The target was a bacterial protein annotated as a putative mRNA interferase, YoeB. Its binding site combined the N-terminal strand, whose backbone offered hydrogen-bonding partners, with neighboring helices bearing both hydrophobic and charged side chains. The binder was a nanobody, and each chain is numbered sequentially.

Target sequence: MEIVFLPKANDDLDFWKKSGNSIVQKKIHSLLLAISDSPFEGIGKPEPLKYNLTGKWSRRINSEHRIIYAVSEIEQIIKIYSLRGHYN

Starting nanobody: EVQVVESGGGLVQPGGSLRLSCAASGFTFSFSNAAIGWYRQAPGNQHERVAIIYPFDVTYYPDSVKGRFTISRDNAKNTGYLQMNSLKSEDTAVYYCAARRSTEPSLDYWGQGTQVTVSS

Here is the predicted structure of the unmutated complex.
Amino acid sequence: MEIVFLPKANDDLDFWKKSGNSIVQKKIHSLLLAISDSPFEGIGKPEPLKYNLTGKWSRRINSEHRIIYAVSEIEQIIKIYSLRGHYN
Amino acid sequence: EVQVVESGGGLVQPGGSLRLSCAASGFTFSFSNAAIGWYRQAPGNQHERVAIIYPFDVTYYPDSVKGRFTISRDNAKNTGYLQMNSLKSEDTAVYYCAARRSTEPSLDYWGQGTQVTVSS
Repeated sequence: MEIVFLPKANDDLDFWKKSGNSIVQKKIHSLLLAISDSPFEGIGKPEPLKYNLTGKWSRRINSEHRIIYAVSEIEQIIKIYSLRGHYN
Repeated sequence: EVQVVESGGGLVQPGGSLRLSCAASGFTFSFSNAAIGWYRQAPGNQHERVAIIYPFDVTYYPDSVKGRFTISRDNAKNTGYLQMNSLKSEDTAVYYCAARRSTEPSLDYWGQGTQVTVSS
């Protein structure tokens, strides 16, 4: 499946590139690879989200930050909504 | 105007190597946020993606080329590369580079292609 970074996710990519935080950047790299290989299982505690985020999934970057994404099986794409911040 | 231009194709013997380049220009956004993909098409076949590189250098290859092809990028030069090693006759095709800005809607910019021929 191909990965598409939506507008907020593009801003988050810029944030992490400018931050110089190599630990987080390497973690994001590993998580994106895992999402593309198996979007519903693998590293980062994949978790389906609820309520206003129903249809989206979360993977843990660290205690503060998550990757929020959705899978369109019809389009064969994975939409990345966010790579920064924490949902509740 | 956004342009994507491939180069580096040619005729090589089986087992040989080629390096393709994908020069991008005219972007109004950061090249480092684009996905760069290499696709190929032999006569009578559908397009096949042979490599893609995402932000943070996340790369994917199909089994048909894994271990032989390596995608890379130089963001300072707005250029992507495909290193093709251990070439086989079945790798003969027109190779296309595509640059994709991951926005909503997604915007793809394709080159016109470069021919790779693997023949003894």

In the starting model, the nanobody's Arg49, Tyr54, Arg100 and Ser102 lay along the target's strand, while its Ser32, Asn33, Phe56 and Val58 met the helices and Pro55 touched both regions. Each variant was built from and compared with the reference, the best design up to that point. All structures and outcomes came from computation, and none was measured in the laboratory.

## Variant 1: N33W

N33W in CDR1 reduced predicted binding. Asn33 had hydrogen-bonded to the target's Asp14 and Lys17, whereas the tryptophan variant could not be placed with confidence. A bulky indole may have been hard to accommodate beside these charged helix residues.

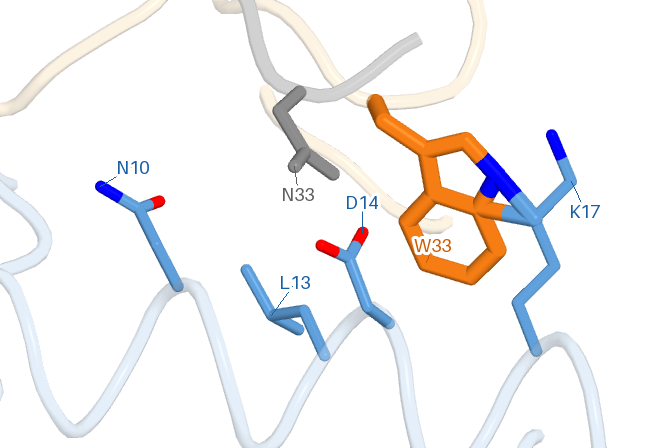
Close-up of N33W, with the old side chain in gray, the new one in orange, and target residues Asn10, Leu13, Asp14 and Lys17 in blue. Throughout, dashed lines are the polar contacts of just the one model drawn; the text counts only contacts that most of the models share.

## Variant 2: R100L

The calculation disfavored R100L in CDR3. Arg100 had rested against the target's Glu2, formed a salt bridge with it and hydrogen-bonded to the backbone of Ile3. No reliable binding arrangement emerged with leucine, whose side chain offers neither a charge nor a hydrogen-bond donor.

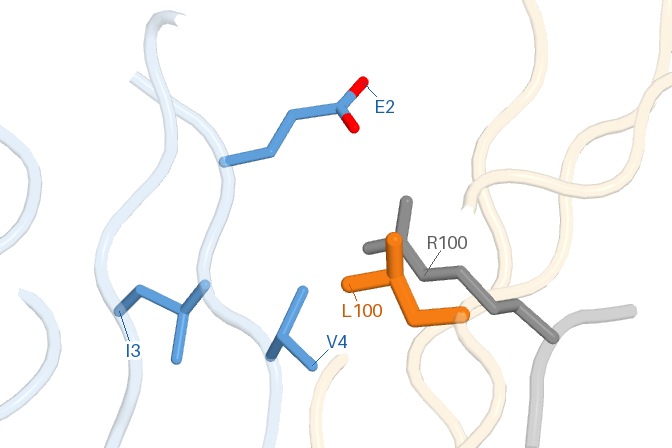
R100L beside target residues Glu2, Ile3 and Val4.

## Variant 3: D57Q

D57Q in CDR2 gave a large predicted loss. Asp57 had only grazed the target's His29, and the glutamine variant had no dependable model. The mutation removed a charge and lengthened the side chain, but so faint a contact did not explain the size of the effect.

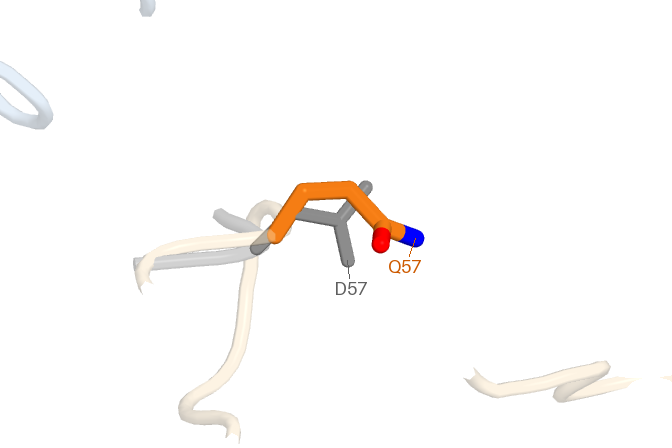
D57Q laid onto the earlier design's pose, with no target residue near enough to be drawn.

## Variant 4: Y60Q

With Y60Q in CDR2, predicted binding was greatly improved. Tyr60 had made only glancing contact with the target's Ser36, while Gln60 hydrogen-bonded to the backbone of the target's Met1. Nearby, the nanobody's Val58 lost its packing against target His29.

The flexible amide of glutamine probably reached a polar partner that the rigid phenol could not use, although removing the ring may also have helped. This variant became the reference.

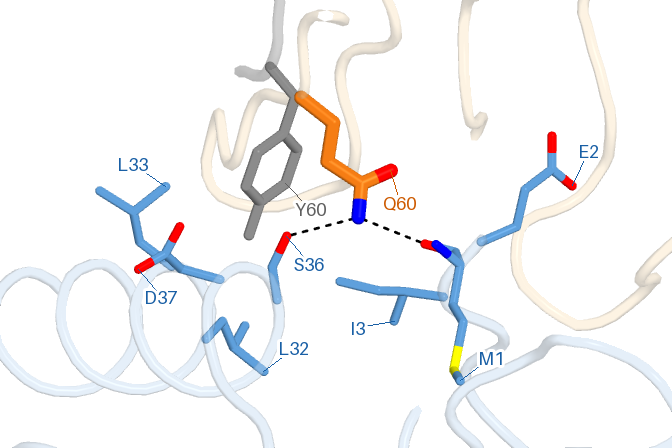
Y60Q among target residues including Met1, Glu2, Leu33 and Ser36.

## Variant 5: Y54S

Y54S in CDR2 ranked far worse than the new reference. Tyr54 had packed against the target's Glu2 and Ile3 and hydrogen-bonded to the Ile3 backbone. With serine, the placement of the nanobody was uncertain. Serine keeps a hydroxyl, but presumably lacked the reach and surface that the ring provided.

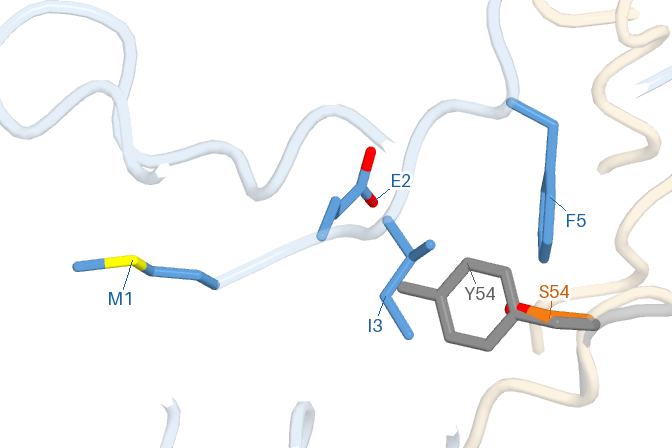
Y54S superimposed on the earlier design's pose, near target Met1, Glu2, Ile3 and Phe5.

## Variant 6: Y54W

Y54W was strongly disfavored by the calculation. Like tyrosine, Trp54 lay against the target's Glu2 and Ile3 and hydrogen-bonded to the Ile3 backbone, so its own contacts did not explain the result. The nanobody's Gln60, however, lost its bond to target Met1. In this background, the larger ring may have fitted only at some cost to its neighbors.

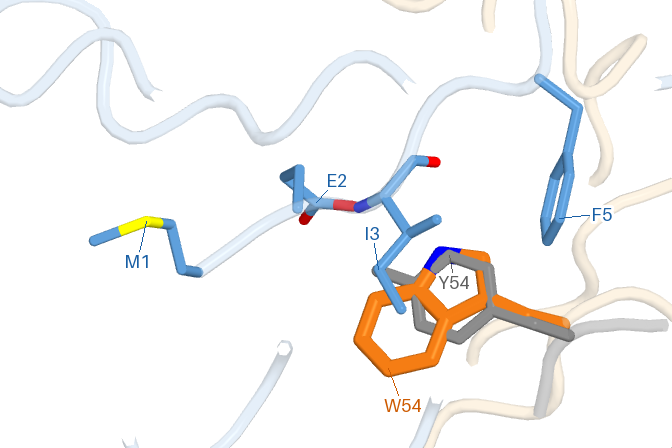
Y54W with target residues Met1, Glu2, Ile3 and Phe5.

## Variant 7: Y54L

A large predicted loss followed Y54L. Leucine still packed against the target's Ile3, but gave up the backbone hydrogen bond and the contact with target Glu2, which the nanobody's Ile52 now touched. Hydrophobic packing alone apparently could not replace a ring carrying a polar group.

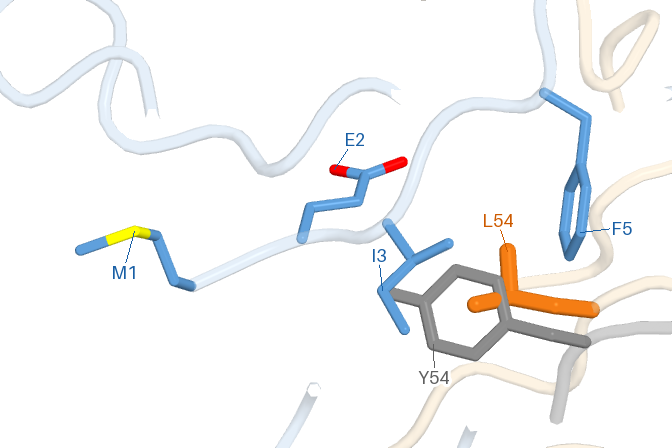
Y54L facing target Met1, Glu2, Ile3 and Phe5.

## Variant 8: Y54R

Y54R sharply reduced predicted binding. The variant yielded no trustworthy complex to compare with tyrosine's contacts at target Glu2 and Ile3. Arginine is long and can donate hydrogen bonds, but its flexible, charged side chain seemed a poor substitute for an aromatic ring, even beside a glutamate.

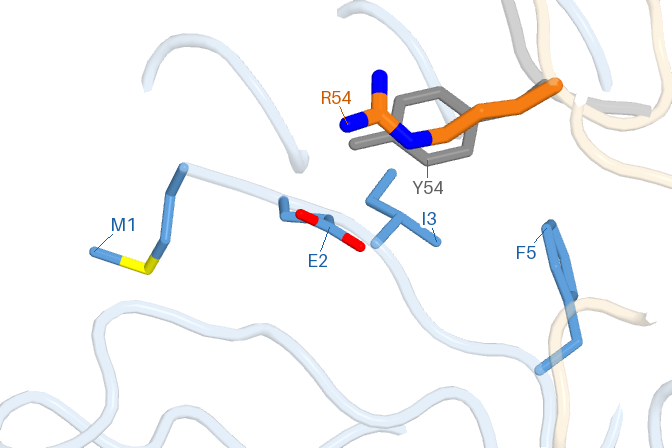
Y54R and the target's Met1, Glu2, Ile3 and Phe5.

## Variant 9: F56T

The CDR2 mutation F56T ranked far worse. Phe56 had nestled among the target's Leu13, Trp16, Lys17, Gln25 and Ile28, with a backbone hydrogen bond to His29. The threonine variant could not be positioned reliably. Its small, branched side chain was probably unable to cover the helical surface that the phenyl ring had buried.

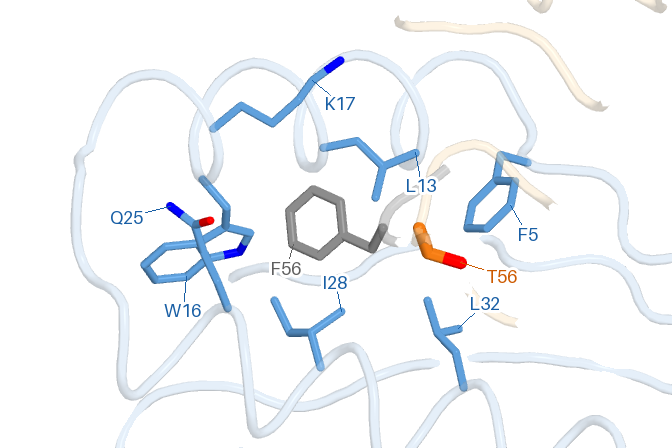
F56T laid onto the earlier design's pose, among target residues including Leu13, Trp16, Lys17, Gln25 and Ile28.

## Variant 10: L107F

L107F in CDR3 gave a predicted gain. Leu107 had no consistent contact with the target, and Phe107 only brushed the target's Glu2, so direct contacts hardly accounted for the improvement. The larger ring might have supported the loop or nearby interface side chains. The mutation was kept, making Y60Q+L107F the reference.

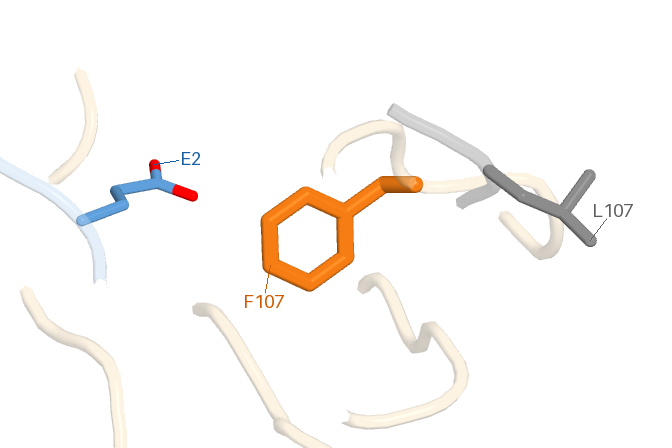
L107F near the target's Glu2.

## Variant 11: R100I

Predicted binding was greatly reduced by R100I. Arginine's salt bridge to target Glu2 and its hydrogen bond to the Ile3 backbone gave way to a marginal contact with Glu2. The nanobody's framework residue Arg49 also lost its salt bridge to that glutamate. New packing by nanobody Ser32 on target Lys17, and by nanobody Val58 on target His29, apparently did not make up for the lost charge pairing.

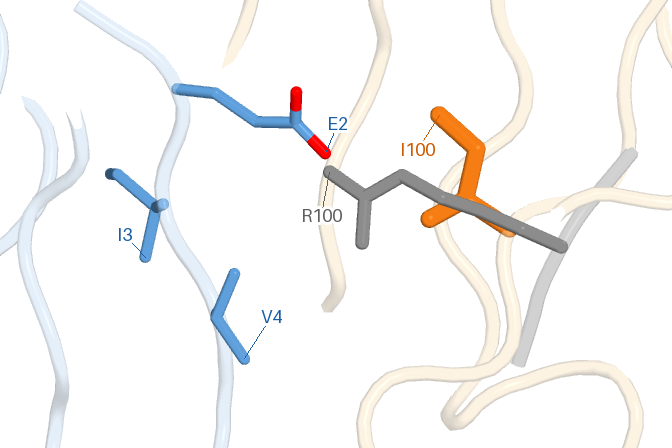
R100I next to target Glu2, Ile3 and Val4.

## Variant 12: T103Y

T103Y in CDR3 ranked worse than the reference. Thr103 had packed against the target's Asn10, whereas tyrosine merely skimmed Val4, Phe5, Leu6 and Asn10 on the target. The nanobody's Asp57 gained a backbone hydrogen bond with target His29. The result suggested that a snug fit was worth more here than loose contact over a wider area.

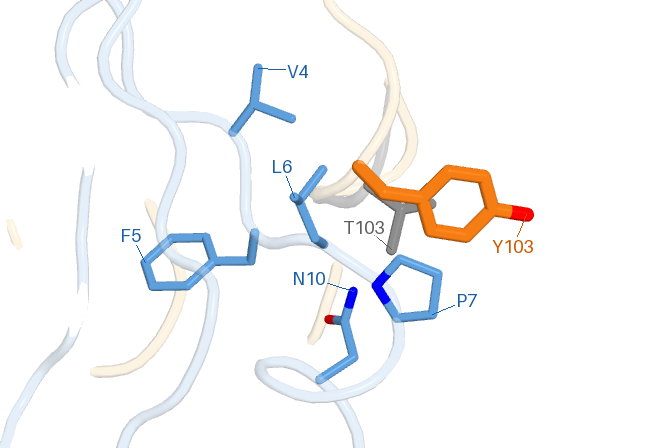
T103Y with target residues Val4, Phe5, Leu6, Pro7 and Asn10.

## Variant 13: N33S

N33S left predicted binding essentially unchanged. Serine made no lasting contact in place of asparagine's hydrogen bonds to target Asp14 and Lys17. The nanobody also lost the Ser32 bond to target Lys17, the Pro55 packing on target Leu13 and the Phe56 backbone bond to target His29, while its Asp57 gained a backbone bond to that histidine.

These losses cost surprisingly little. Hydrogen bonds at position 33 may have had little net value, as often happens where water can take their place. The reference kept Asn33.

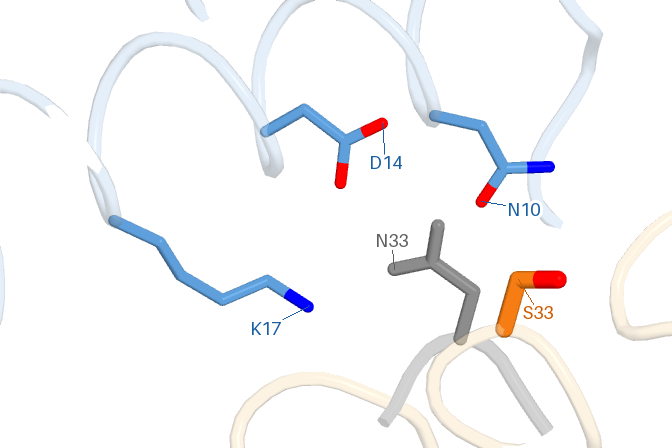
N33S opposite target Asn10, Asp14 and Lys17.

## Variant 14: Y54S

Y54S, now made in the Y60Q+L107F background, again produced a large predicted loss. In this reference, Tyr54 packed against target Phe5 as well as Glu2 and Ile3, and still bonded to the Ile3 backbone. Ser54 maintained no contact with the target, supporting the idea that it was too short.

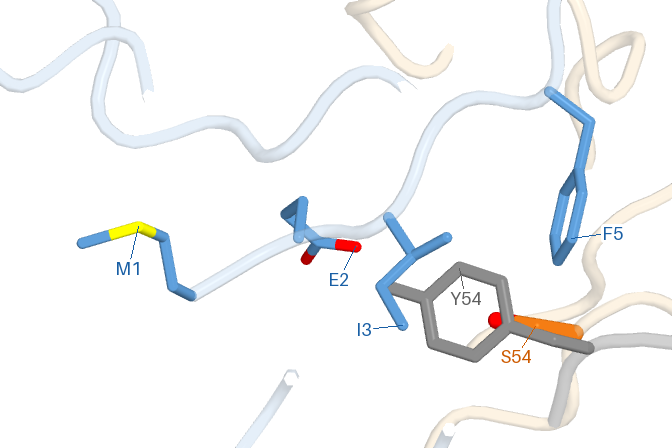
Y54S alongside target Met1, Glu2, Ile3 and Phe5.

## Variant 15: R100N

R100N was disfavored by the calculation. Asn100 held no stable contact where arginine had engaged the target's Glu2 and Ile3, although the nanobody's Pro105 gained packing against target Ile77. Polarity seemed insufficient without arginine's length and positive charge.

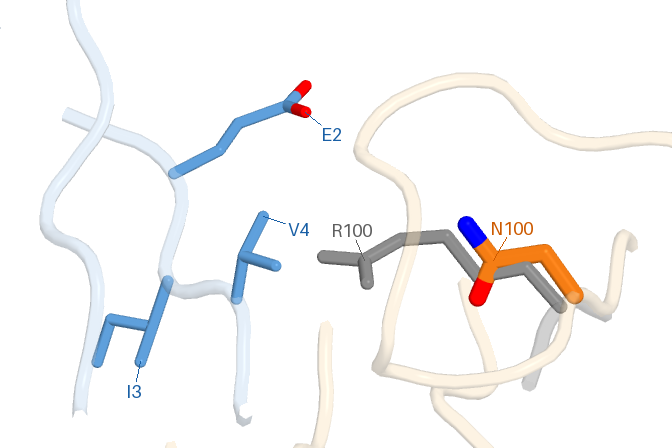
R100N with the target's Glu2, Ile3 and Val4.

## Variant 16: Y54N

Y54N ranked far worse. No convincing arrangement was found to replace the one in which tyrosine lay over target Glu2, Ile3 and Phe5. Like serine, asparagine can form hydrogen bonds, but it probably offered too little reach and packing surface.

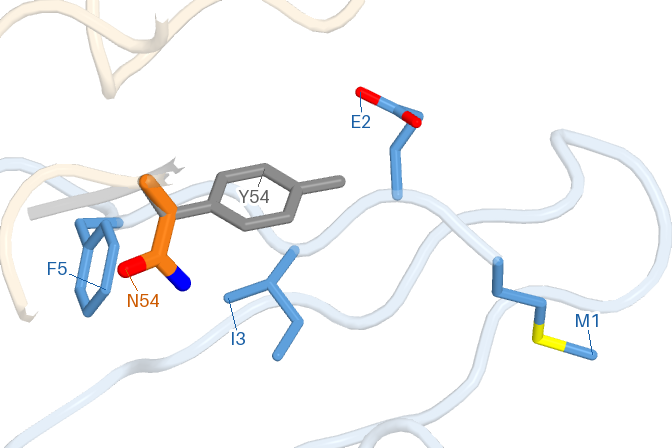
Y54N near target residues Met1, Glu2, Ile3 and Phe5.

## Variant 17: Y54W

When Y54W was made in the Y60Q+L107F background, predicted binding was about the same. Trp54 packed against target Ile3 and hydrogen-bonded to Glu2, giving up tyrosine's Ile3 backbone bond and its packing on Glu2 and Phe5.

Other nanobody contacts shifted too. Gln60 moved its hydrogen bond from the backbone of target Met1 to that of Ser36, and Arg100 gained packing on target Glu2. Phe56 lost its packing with target Trp16, and Asp57 took over from it in bonding to target His29.

These exchanges may have balanced out. The same mutation had been strongly disfavored before L107F was present, showing that a predicted effect can depend on the rest of the sequence. Tyr54 was retained.

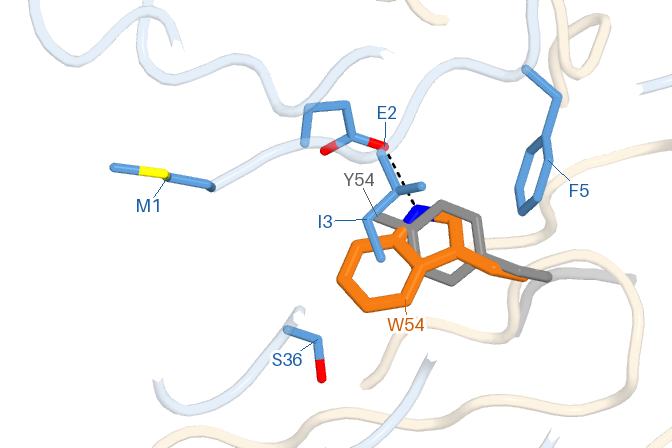
Y54W with target Met1, Glu2, Ile3, Phe5 and Ser36.

## Variant 18: R100E

R100E brought a large predicted loss. Glutamate kept neither the salt bridge to target Glu2 nor the bond to the Ile3 backbone, and it found no other steady partner. The charge reversal probably also replaced attraction to Glu2 with repulsion.

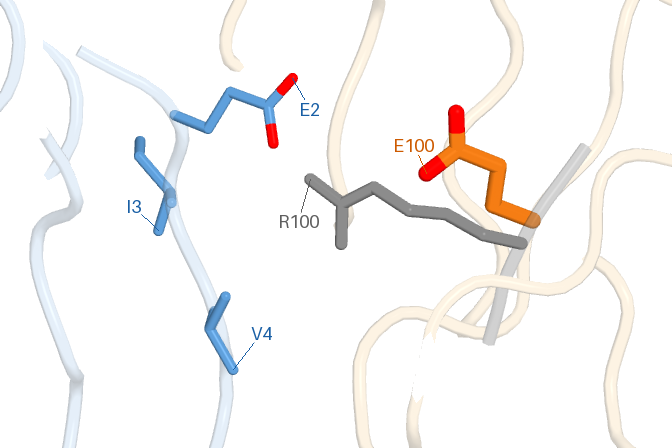
R100E facing target residues Glu2, Ile3 and Val4.

## The final design and what the predictions favor

The best design was Y60Q+L107F, which ranked far better than the starting nanobody and had a confidently predicted interface.

Final nanobody: EVQVVESGGGLVQPGGSLRLSCAASGFTFSFSNAAIGWYRQAPGNQHERVAIIYPFDVTQYPDSVKGRFTISRDNAKNTGYLQMNSLKSEDTAVYYCAARRSTEPSFDYWGQGTQVTVSS

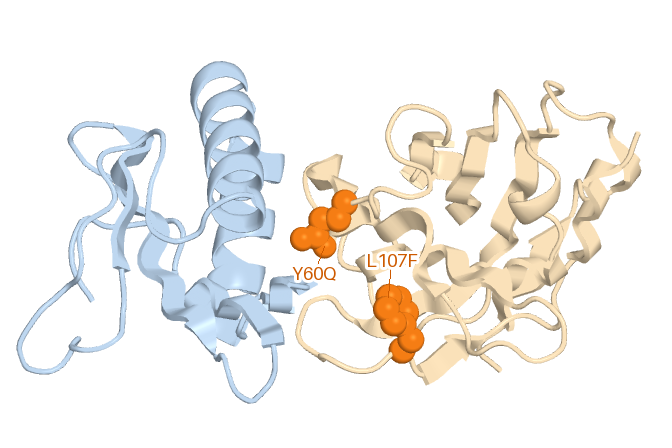
The whole final complex, with the target in pale blue, the nanobody in pale orange and the side chains changed by Y60Q+L107F as orange spheres.

Along the target's N-terminal strand, the predictions favored a binder that paired with the charge of Glu2 and hydrogen-bonded to the backbone. Nanobody Arg100 did both, and the hydrophobic, neutral polar and acidic replacements tried all ranked lower. Position 54 called for an aromatic ring with a hydrogen-bond donor: tyrosine suited it, while tryptophan matched tyrosine only alongside Phe107. Glutamine was strongly preferred to tyrosine at position 60, and phenylalanine was preferred to leucine at 107 despite little direct contact.

On the target's helices, the predictions favored the large hydrophobic ring of nanobody Phe56 over threonine, and the compact Thr103 over tyrosine. Position 33 accepted asparagine or serine, and aspartate was strongly preferred to glutamine at 57 for reasons the contacts did not reveal. The nanobody's Ser32, Arg49, Pro55, Val58 and Ser102 also lined the interface but were never varied. The calculations argued against smaller or nonaromatic side chains at 54 and 56, large aromatics at 33 and 103, and giving up the long, positively charged side chain at 100.